# Side-chain replacements in an antibody Fv designed against a DUF2255 family protein

The target is a DUF2255 family protein from Actinomycetes.

Target sequence: MTLAQARTQTCTVITRGRRTGAHHVTRVWFTVIDAHFYAASRRGLQGDWLQNALHSGSLEVRAMGSSWRGPASLVAVEDAPRVVEAFAEKYYKHPKVIAAWRQHAPTFVEVDLREQNAAT

Starting Fv, numbered sequentially along each chain: VH: EVQLVESGAEVKKPGSSVKVSCMASGGTFSRYYYSWVRQAPGQGLEWMGGIAPSYGGINYAQKFQGRVTITADASTSTVYMELSSLRSEDTAVYYCAREPTPSLYTRRDSSSYVWGQGTTVTVSS VL: QSALTQPASLSGSPGQSITISCSGSSSNIDEDQPFSWYQQHPGKAPKLIIYDDDDRASGVSDRLSGSKSGTTASLTISGLQAEDEADYYCSSYDSNSELVFGGGTKLTVL

Co-folded model of the target and the binder:
Amino acid sequence: MTLAQARTQTCTVITRGRRTGAHHVTRVWFTVIDAHFYAASRRGLQGDWLQNALHSGSLEVRAMGSSWRGPASLVAVEDAPRVVEAFAEKYYKHPKVIAAWRQHAPTFVEVDLREQNAAT
Amino acid sequence: EVQLVESGAEVKKPGSSVKVSCMASGGTFSRYYYSWVRQAPGQGLEWMGGIAPSYGGINYAQKFQGRVTITADASTSTVYMELSSLRSEDTAVYYCAREPTPSLYTRRDSSSYVWGQGTTVTVSS
Amino acid sequence: QSALTQPASLSGSPGQSITISCSGSSSNIDEDQPFSWYQQHPGKAPKLIIYDDDDRASGVSDRLSGSKSGTTASLTISGLQAEDEADYYCSSYDSNSELVFGGGTKLTVL
């Protein structure tokens, strides 16, 4: 992942439907902490892309014409404040959203990209 | 105060290679993105490539792909740029530059943006 | 040619305002990428003056301001002073993740 790819405002998360196999494509806010990718779900656990990712245990992420796939899991509630502060650094020009997230964090998905970085 | 200190001026012959070093002082070395940018006499700024030691790989400008090699040594807090098959057109000042990455560990403020003093490389026969 | 186009030169009188344009296209420049601006006096390294489109670097006068619309960035200098005479470069990351500098603008204060 290049600096430009990590800095872009949104990425695309891609999943397959649990029953149909159809592609689900959603634009999300994201940040990177070390080799871990974090995406925020606006709809939380009600989101189709998040449910599909949890079912398959992986998530495909695309930014600026490149894609990555890795193991995906929910960020635990006790770890969410750390992830909120990483989003606050990236999205500092959105102070109302960040203030709301500090009061009540959205659901985050973590994707481990370490094997993708090691392969290249 | 964070500084990027580059190696001294070089005079090289066509066809040879040059390796310029850039030592970072202060701050967390591996958390930043490091670029090499050159400026030929009377010309503008030209990006050559960059490296993110902690989370990203290396990317090179297409123009320099195959001739440029960028490496980092975290134990000495040093970034290197090697340019091979030198030509007279490679005569320039070579800058290293640092910028923040999107993480908890680097702030997006002006103190995270630092440039070296520049290294003059002269290629002449 | 750079993916970012700047005028090669501009001039202004002391006390005037000037704006330096930096134009890309959606085919070459990602609208989500921030622009930076650098000032370079003769014989010196470039100095960051604007980052993240419109944030001034530490110690930079509030006479200097940045803005962005789509893939075009602008640097405005109000109340021109002799010290503003320099070369100015914009930069952003292109759609191939390469850092691009504009060709530079030589600003003369007459």

All structures and outcomes here are computational predictions, not assay results.

## 1. VH Y33->W + VH Y55->L + VL D55->H

VH Y33 rests against target L3, VH Y55 contacts target A6 and D34, and VL D55 hydrogen-bonds to target Y92. The calculation favors this variant, which becomes the parent sequence for further replacements.

VH W33 covers both target T2 and L3, while VH L55 meets target V32 and forms a main-chain hydrogen bond with M1. VL H55 lies against target Y92, and VL D52 and D54 lose their bonds to target K93. Better nonpolar packing may explain the gain, though no replacement is isolated.

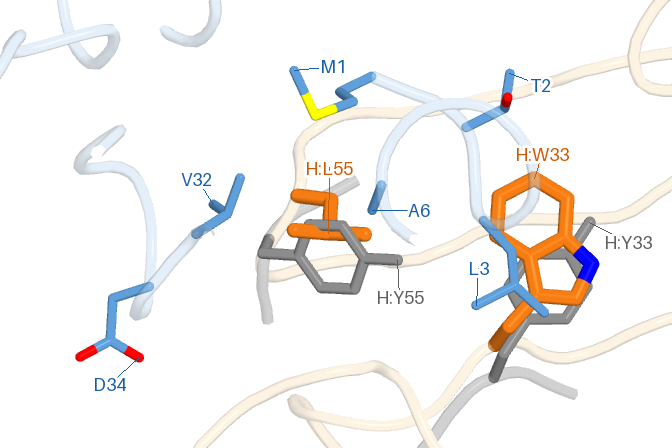
VH Y55->L and VH Y33->W near target M1, T2, L3, A6, V32 and D34, with old side chains gray, new ones orange and target residues blue. In every panel, a dashed line is a polar contact in that particular model; the text goes by what most predictions agree on, which may be fewer bonds.

## 2. VH I58->D + VL D52->N

VH I58, in CDR-H2, grazes target T2, and VL D52, in CDR-L2, contacts and hydrogen-bonds to target Y92. The pair is strongly disfavored, and no reliable complex is predicted. Asparagine keeps aspartate's shape without its charge, which may matter near target K93, but the new VH acid could equally be responsible.

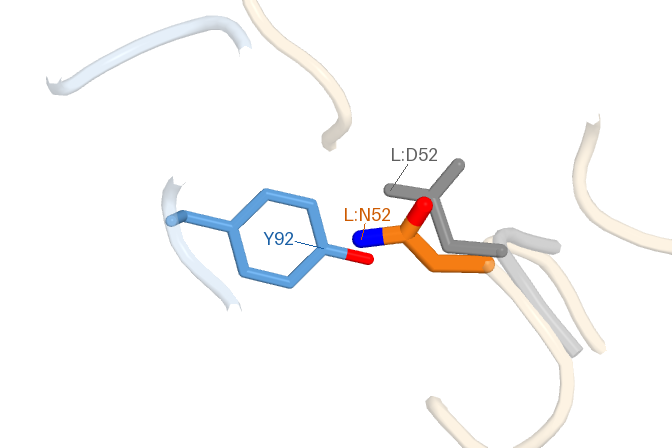
VL D52->N beside target Y92, overlaid on the parent's pose.

## 3. VL D52->W + VL Y93->T

VL D52 engages target Y92, while VL Y93, in CDR-L3, covers target L3 and A4. The calculation strongly disfavors the variant and cannot place it with confidence. Plausibly, tryptophan crowds a polar contact and threonine is too short to cover the target's N-terminal helix.

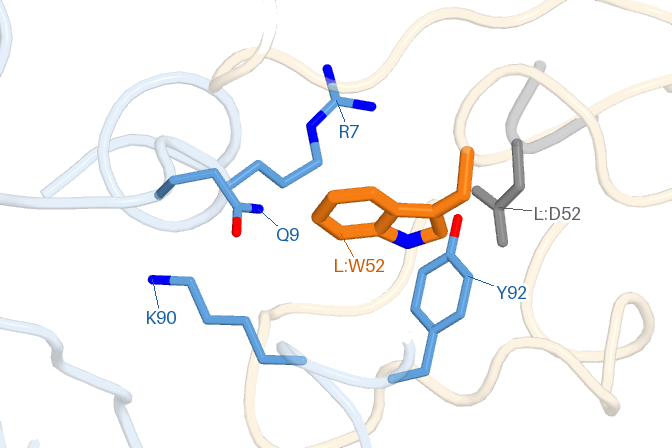
VL D52->W with target R7, Q9, K90 and Y92.

## 4. VH P100->T + VH L104->F + VL D52->R

In CDR-H3, the backbone of VH P100 hydrogen-bonds to target R7, and VH L104 leans on target R82 and E85. VL D52 bonds to target Y92. This combination is heavily disfavored, leaving the binding mode uncertain. A looser loop, a bulkier side chain against the helix and a positive charge near target K93 are all possible causes.

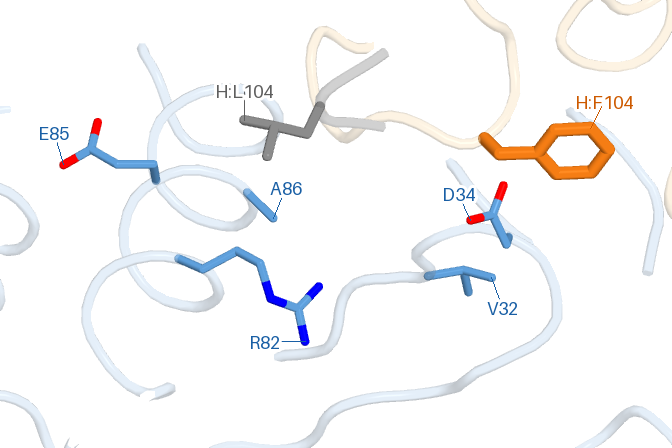
VH L104->F overlaid on the parent's pose, with target V32, D34, R82, E85 and A86.

## 5. VH G57->E + VL D52->A

VH G57 brushes target M1, and VL D52 supplies a hydrogen bond to target Y92. Again the variant is strongly disfavored and lacks a dependable pose. Every variant so far that removes the acid at VL 52 fares this way, suggesting that it matters, although each also changes another position.

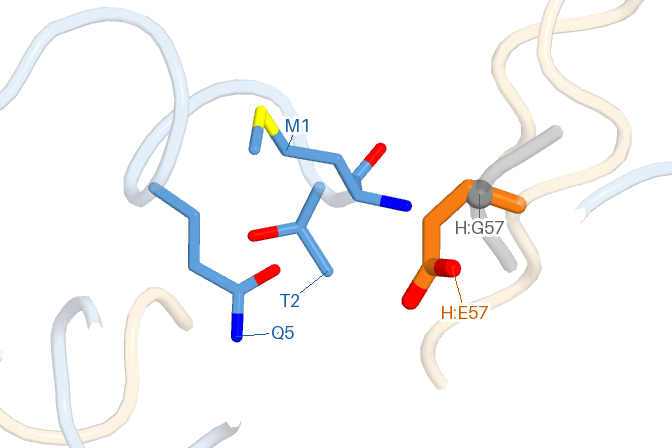
VH G57->E overlaid on the parent's pose, with target M1, T2 and Q5.

## 6. VH S54->A + VH S103->I

VH S54 makes slight contact with target D34 and A35, as VH S103 does with target V32 and E89. The calculation disfavors the pair by a wide margin and settles on no trustworthy arrangement. Such faint contacts do not explain the loss; the serines may support the shapes of their loops.

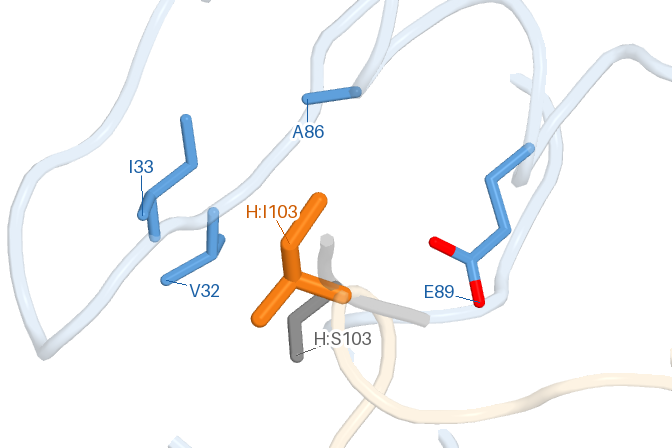
VH S103->I with target V32, I33, A86 and E89.

## 7. VH L104->P + VL D52->E

VH L104 lies along target R82 and E85, and VL D52 hydrogen-bonds to target Y92. The variant is favored and becomes the parent sequence.

VH P104 sits against target A86. VL E52 keeps the hydrogen bond to target Y92, which VL H55 no longer contacts. Proline may stiffen CDR-H3 against the helix, while glutamate preserves the charge that the earlier replacements at VL 52 remove.

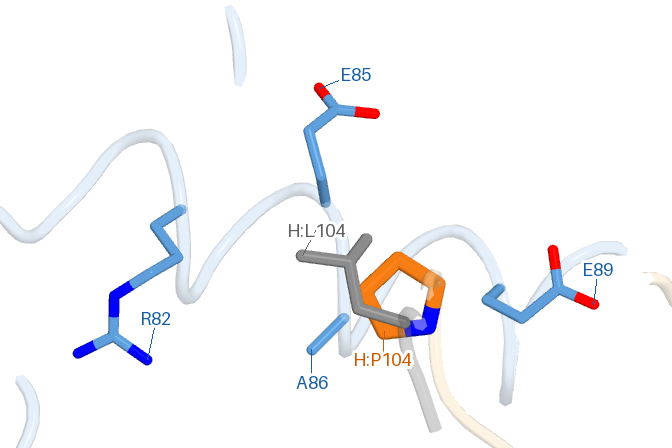
VH L104->P with target R82, E85, A86 and E89.

## 8. VH L55->Y + VH T106->S

VH L55 contacts target A6 and V32 and shares a main-chain hydrogen bond with M1. VH T106 grazes target E89. The calculation disfavors this pair.

VH Y55 bonds to the target M1 backbone and contacts M1 and A35 instead of A6 and V32, while VH S106 remains peripheral. VH S54 loses its main-chain bond to target A35, and VL D32 leaves target T8. The ring may fit leucine's site poorly.

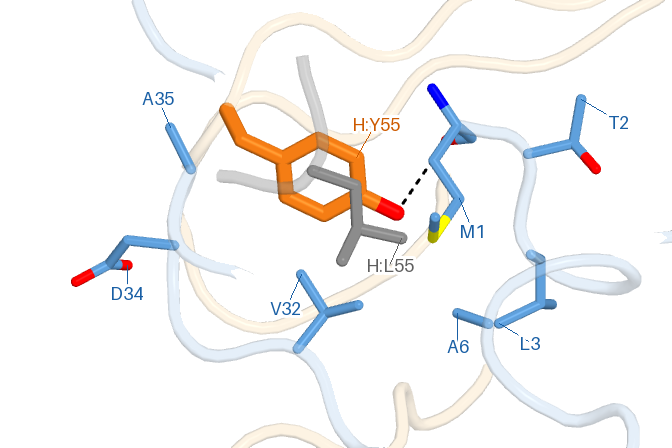
VH L55->Y with target M1, T2, L3, A6, V32, D34 and A35.

## 9. VH L55->Y + VL D53->N

VH L55 engages target M1, A6 and V32, whereas VL D53 has no consistent target contact. This variant is also disfavored.

VL N53 only skims target K93. VH Y55 again shifts to target M1 and A35, and the bond between VH S54 and target A35 again disappears. The same pattern with different accompanying replacements points to tyrosine as the likely cause.

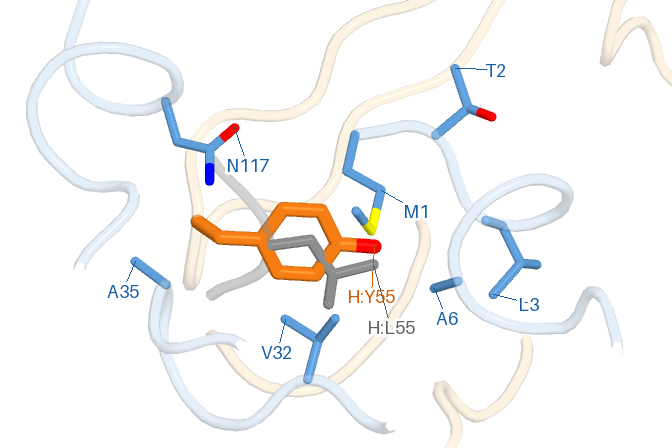
VH L55->Y with target M1, T2, L3, A6, V32, A35 and N117.

## 10. VH G56->N + VH T101->P

VH G56 lightly touches target M1 and N117, and VH T101 rests on target L3. The pair is sharply disfavored, with no credible docking geometry. Replacing glycine and introducing proline both restrict the backbone, so either loop may be distorted.

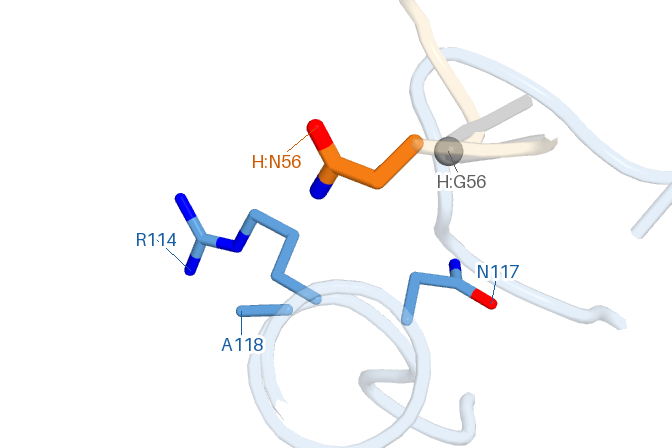
VH G56->N overlaid on the parent's pose, with target R114, N117 and A118.

## 11. VH P102->Y + VL D30->Y

VH P102 contacts target A6, R7 and K90, and VL D30, in CDR-L1, contacts target M64. The calculation is essentially indifferent, so the parent sequence stays.

VH Y102 retains target R7 and K90 but not A6, and VL Y30 retains M64. New contacts join VH P104 to target I33, the VH R108 backbone to target E89, and VL H55 to target Y92. Both sites seem to tolerate a ring, though opposing effects could cancel.

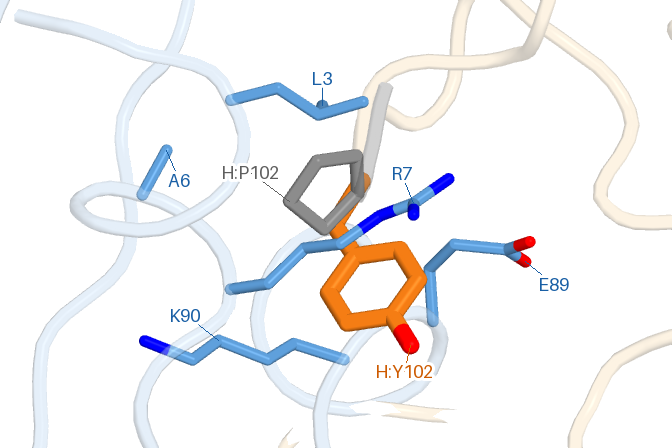
VH P102->Y with target L3, A6, R7, E89 and K90.

## 12. VH R31->N + VH W33->Y + VH R108->Y

VH R31 forms a salt bridge with target D34, and VH W33 covers target T2 and L3. VH R108 contacts target Y92 and engages E89 through a salt bridge and a bond to its backbone. The variant is strongly disfavored.

VH N31 hardly reaches target D34, and VH Y33 keeps only L3. VH Y108 touches target E89 and hydrogen-bonds to R7. Added packing at target I33 and Y92 apparently cannot offset the lost charge pairing and reduced cover.

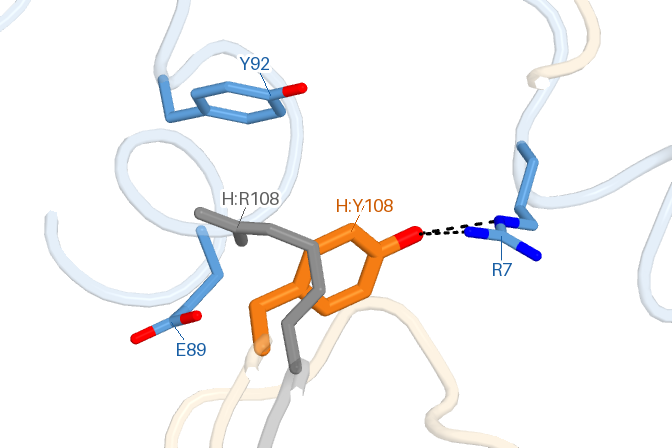
VH R108->Y with target R7, E89 and Y92.

## 13. VH W33->E + VH L55->F + VH R108->W

VH W33 spans target T2 and L3, VH L55 meets M1, A6 and V32, and VH R108 engages E89 and Y92. The calculation strongly disfavors the combination and yields no dependable complex. An acid beside target L3, another ring at VH 55 and the lost partner for target E89 could each contribute.

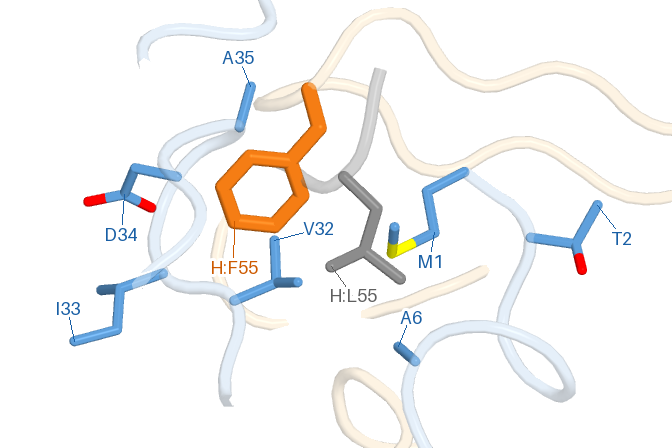
VH L55->F overlaid on the parent's pose, with target M1, T2, A6, V32, I33, D34 and A35.

## 14. VH P100->Y + VL S97->I

The VH P100 backbone hydrogen-bonds to target R7, and VL S97, in CDR-L3, touches target T2. This pair is heavily disfavored.

VH Y100 bonds to target E89 instead, and VL I97 contacts target A4, Q5 and M64. VH P104 gains target I33 as VH Y105 loses it, VH P102 leaves target A6, and VL D32 leaves target T8. Together with variant 4, this suggests that VH P100 helps shape CDR-H3.

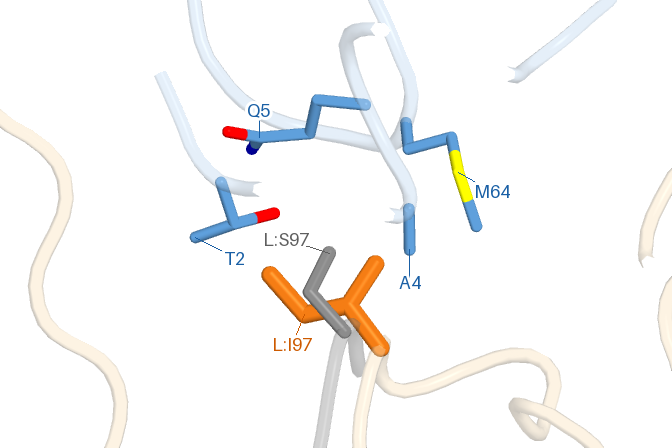
VL S97->I with target T2, A4, Q5 and M64.

## 15. VH T106->K + VL H55->D

VH T106 grazes target E89, and VL H55 has no persistent target contact in the parent sequence. The variant is favored by the calculation and is carried forward.

VL D55, the starting residue, again hydrogen-bonds to target Y92 and lies against it. VH K106 stays marginal, though its charge may complement target E89. VH P104 gains target I33, R82 and E85. These gains seem to outweigh the loss of the VH L55 bond to target M1, the VH E99 salt bridge with target R7 and the VH T101 contact with target L3. Histidine may therefore have contributed little in variant 1.

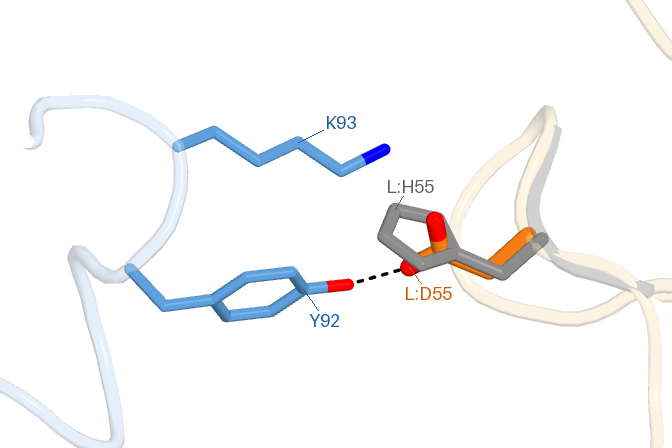
VL H55->D with target Y92 and K93, the previous binder overlaid on the new pose.

## Final design and target preferences

Variant 15 is the best overall, strongly favored over the start and with a confidently predicted interface. It carries VH Y33->W + VH Y55->L + VH L104->P + VH T106->K + VL D52->E.

Final sequence: VH: EVQLVESGAEVKKPGSSVKVSCMASGGTFSRYWYSWVRQAPGQGLEWMGGIAPSLGGINYAQKFQGRVTITADASTSTVYMELSSLRSEDTAVYYCAREPTPSPYKRRDSSSYVWGQGTTVTVSS VL: QSALTQPASLSGSPGQSITISCSGSSSNIDEDQPFSWYQQHPGKAPKLIIYEDDDRASGVSDRLSGSKSGTTASLTISGLQAEDEADYYCSSYDSNSELVFGGGTKLTVL

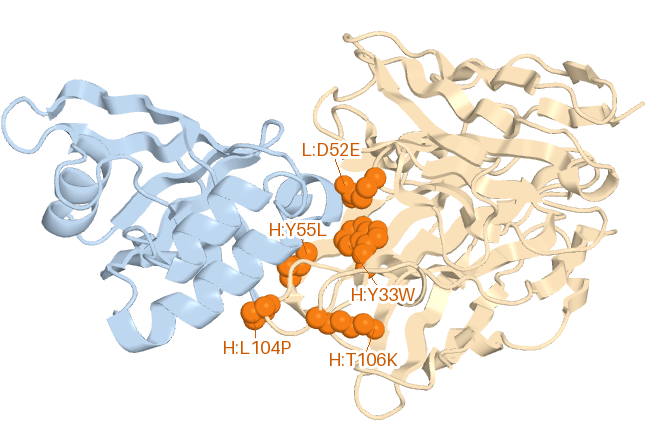
The final complex, with the target pale blue, the binder pale orange and side chains that differ from the start as orange spheres.

Because replacements always come in groups, preferences at single positions are inferred. The predictions favor aromatic cover for target T2, L3 and A4 from VH W33 and VL Y93, and leucine at VH 55 against target V32. They favor proline at VH 100, whose backbone bonds to target R7, and at VH 104, against target I33 and the R82–A86 helical stretch. Target D34 and E89 pair with the arginines at VH 31 and 108, while the target Y92–K93 loop suits the acids at VL 52, 54 and 55. Lysine at VH 106 is at least tolerated.

The predictions argue against removing the acid at VL 52 or either of those arginines, placing an aromatic ring at VH 55, and replacing VH W33 or P100. Even lightly contacting serines and glycines in VH CDR-H2 and CDR-H3 warrant caution, since every variant that replaces them is strongly disfavored.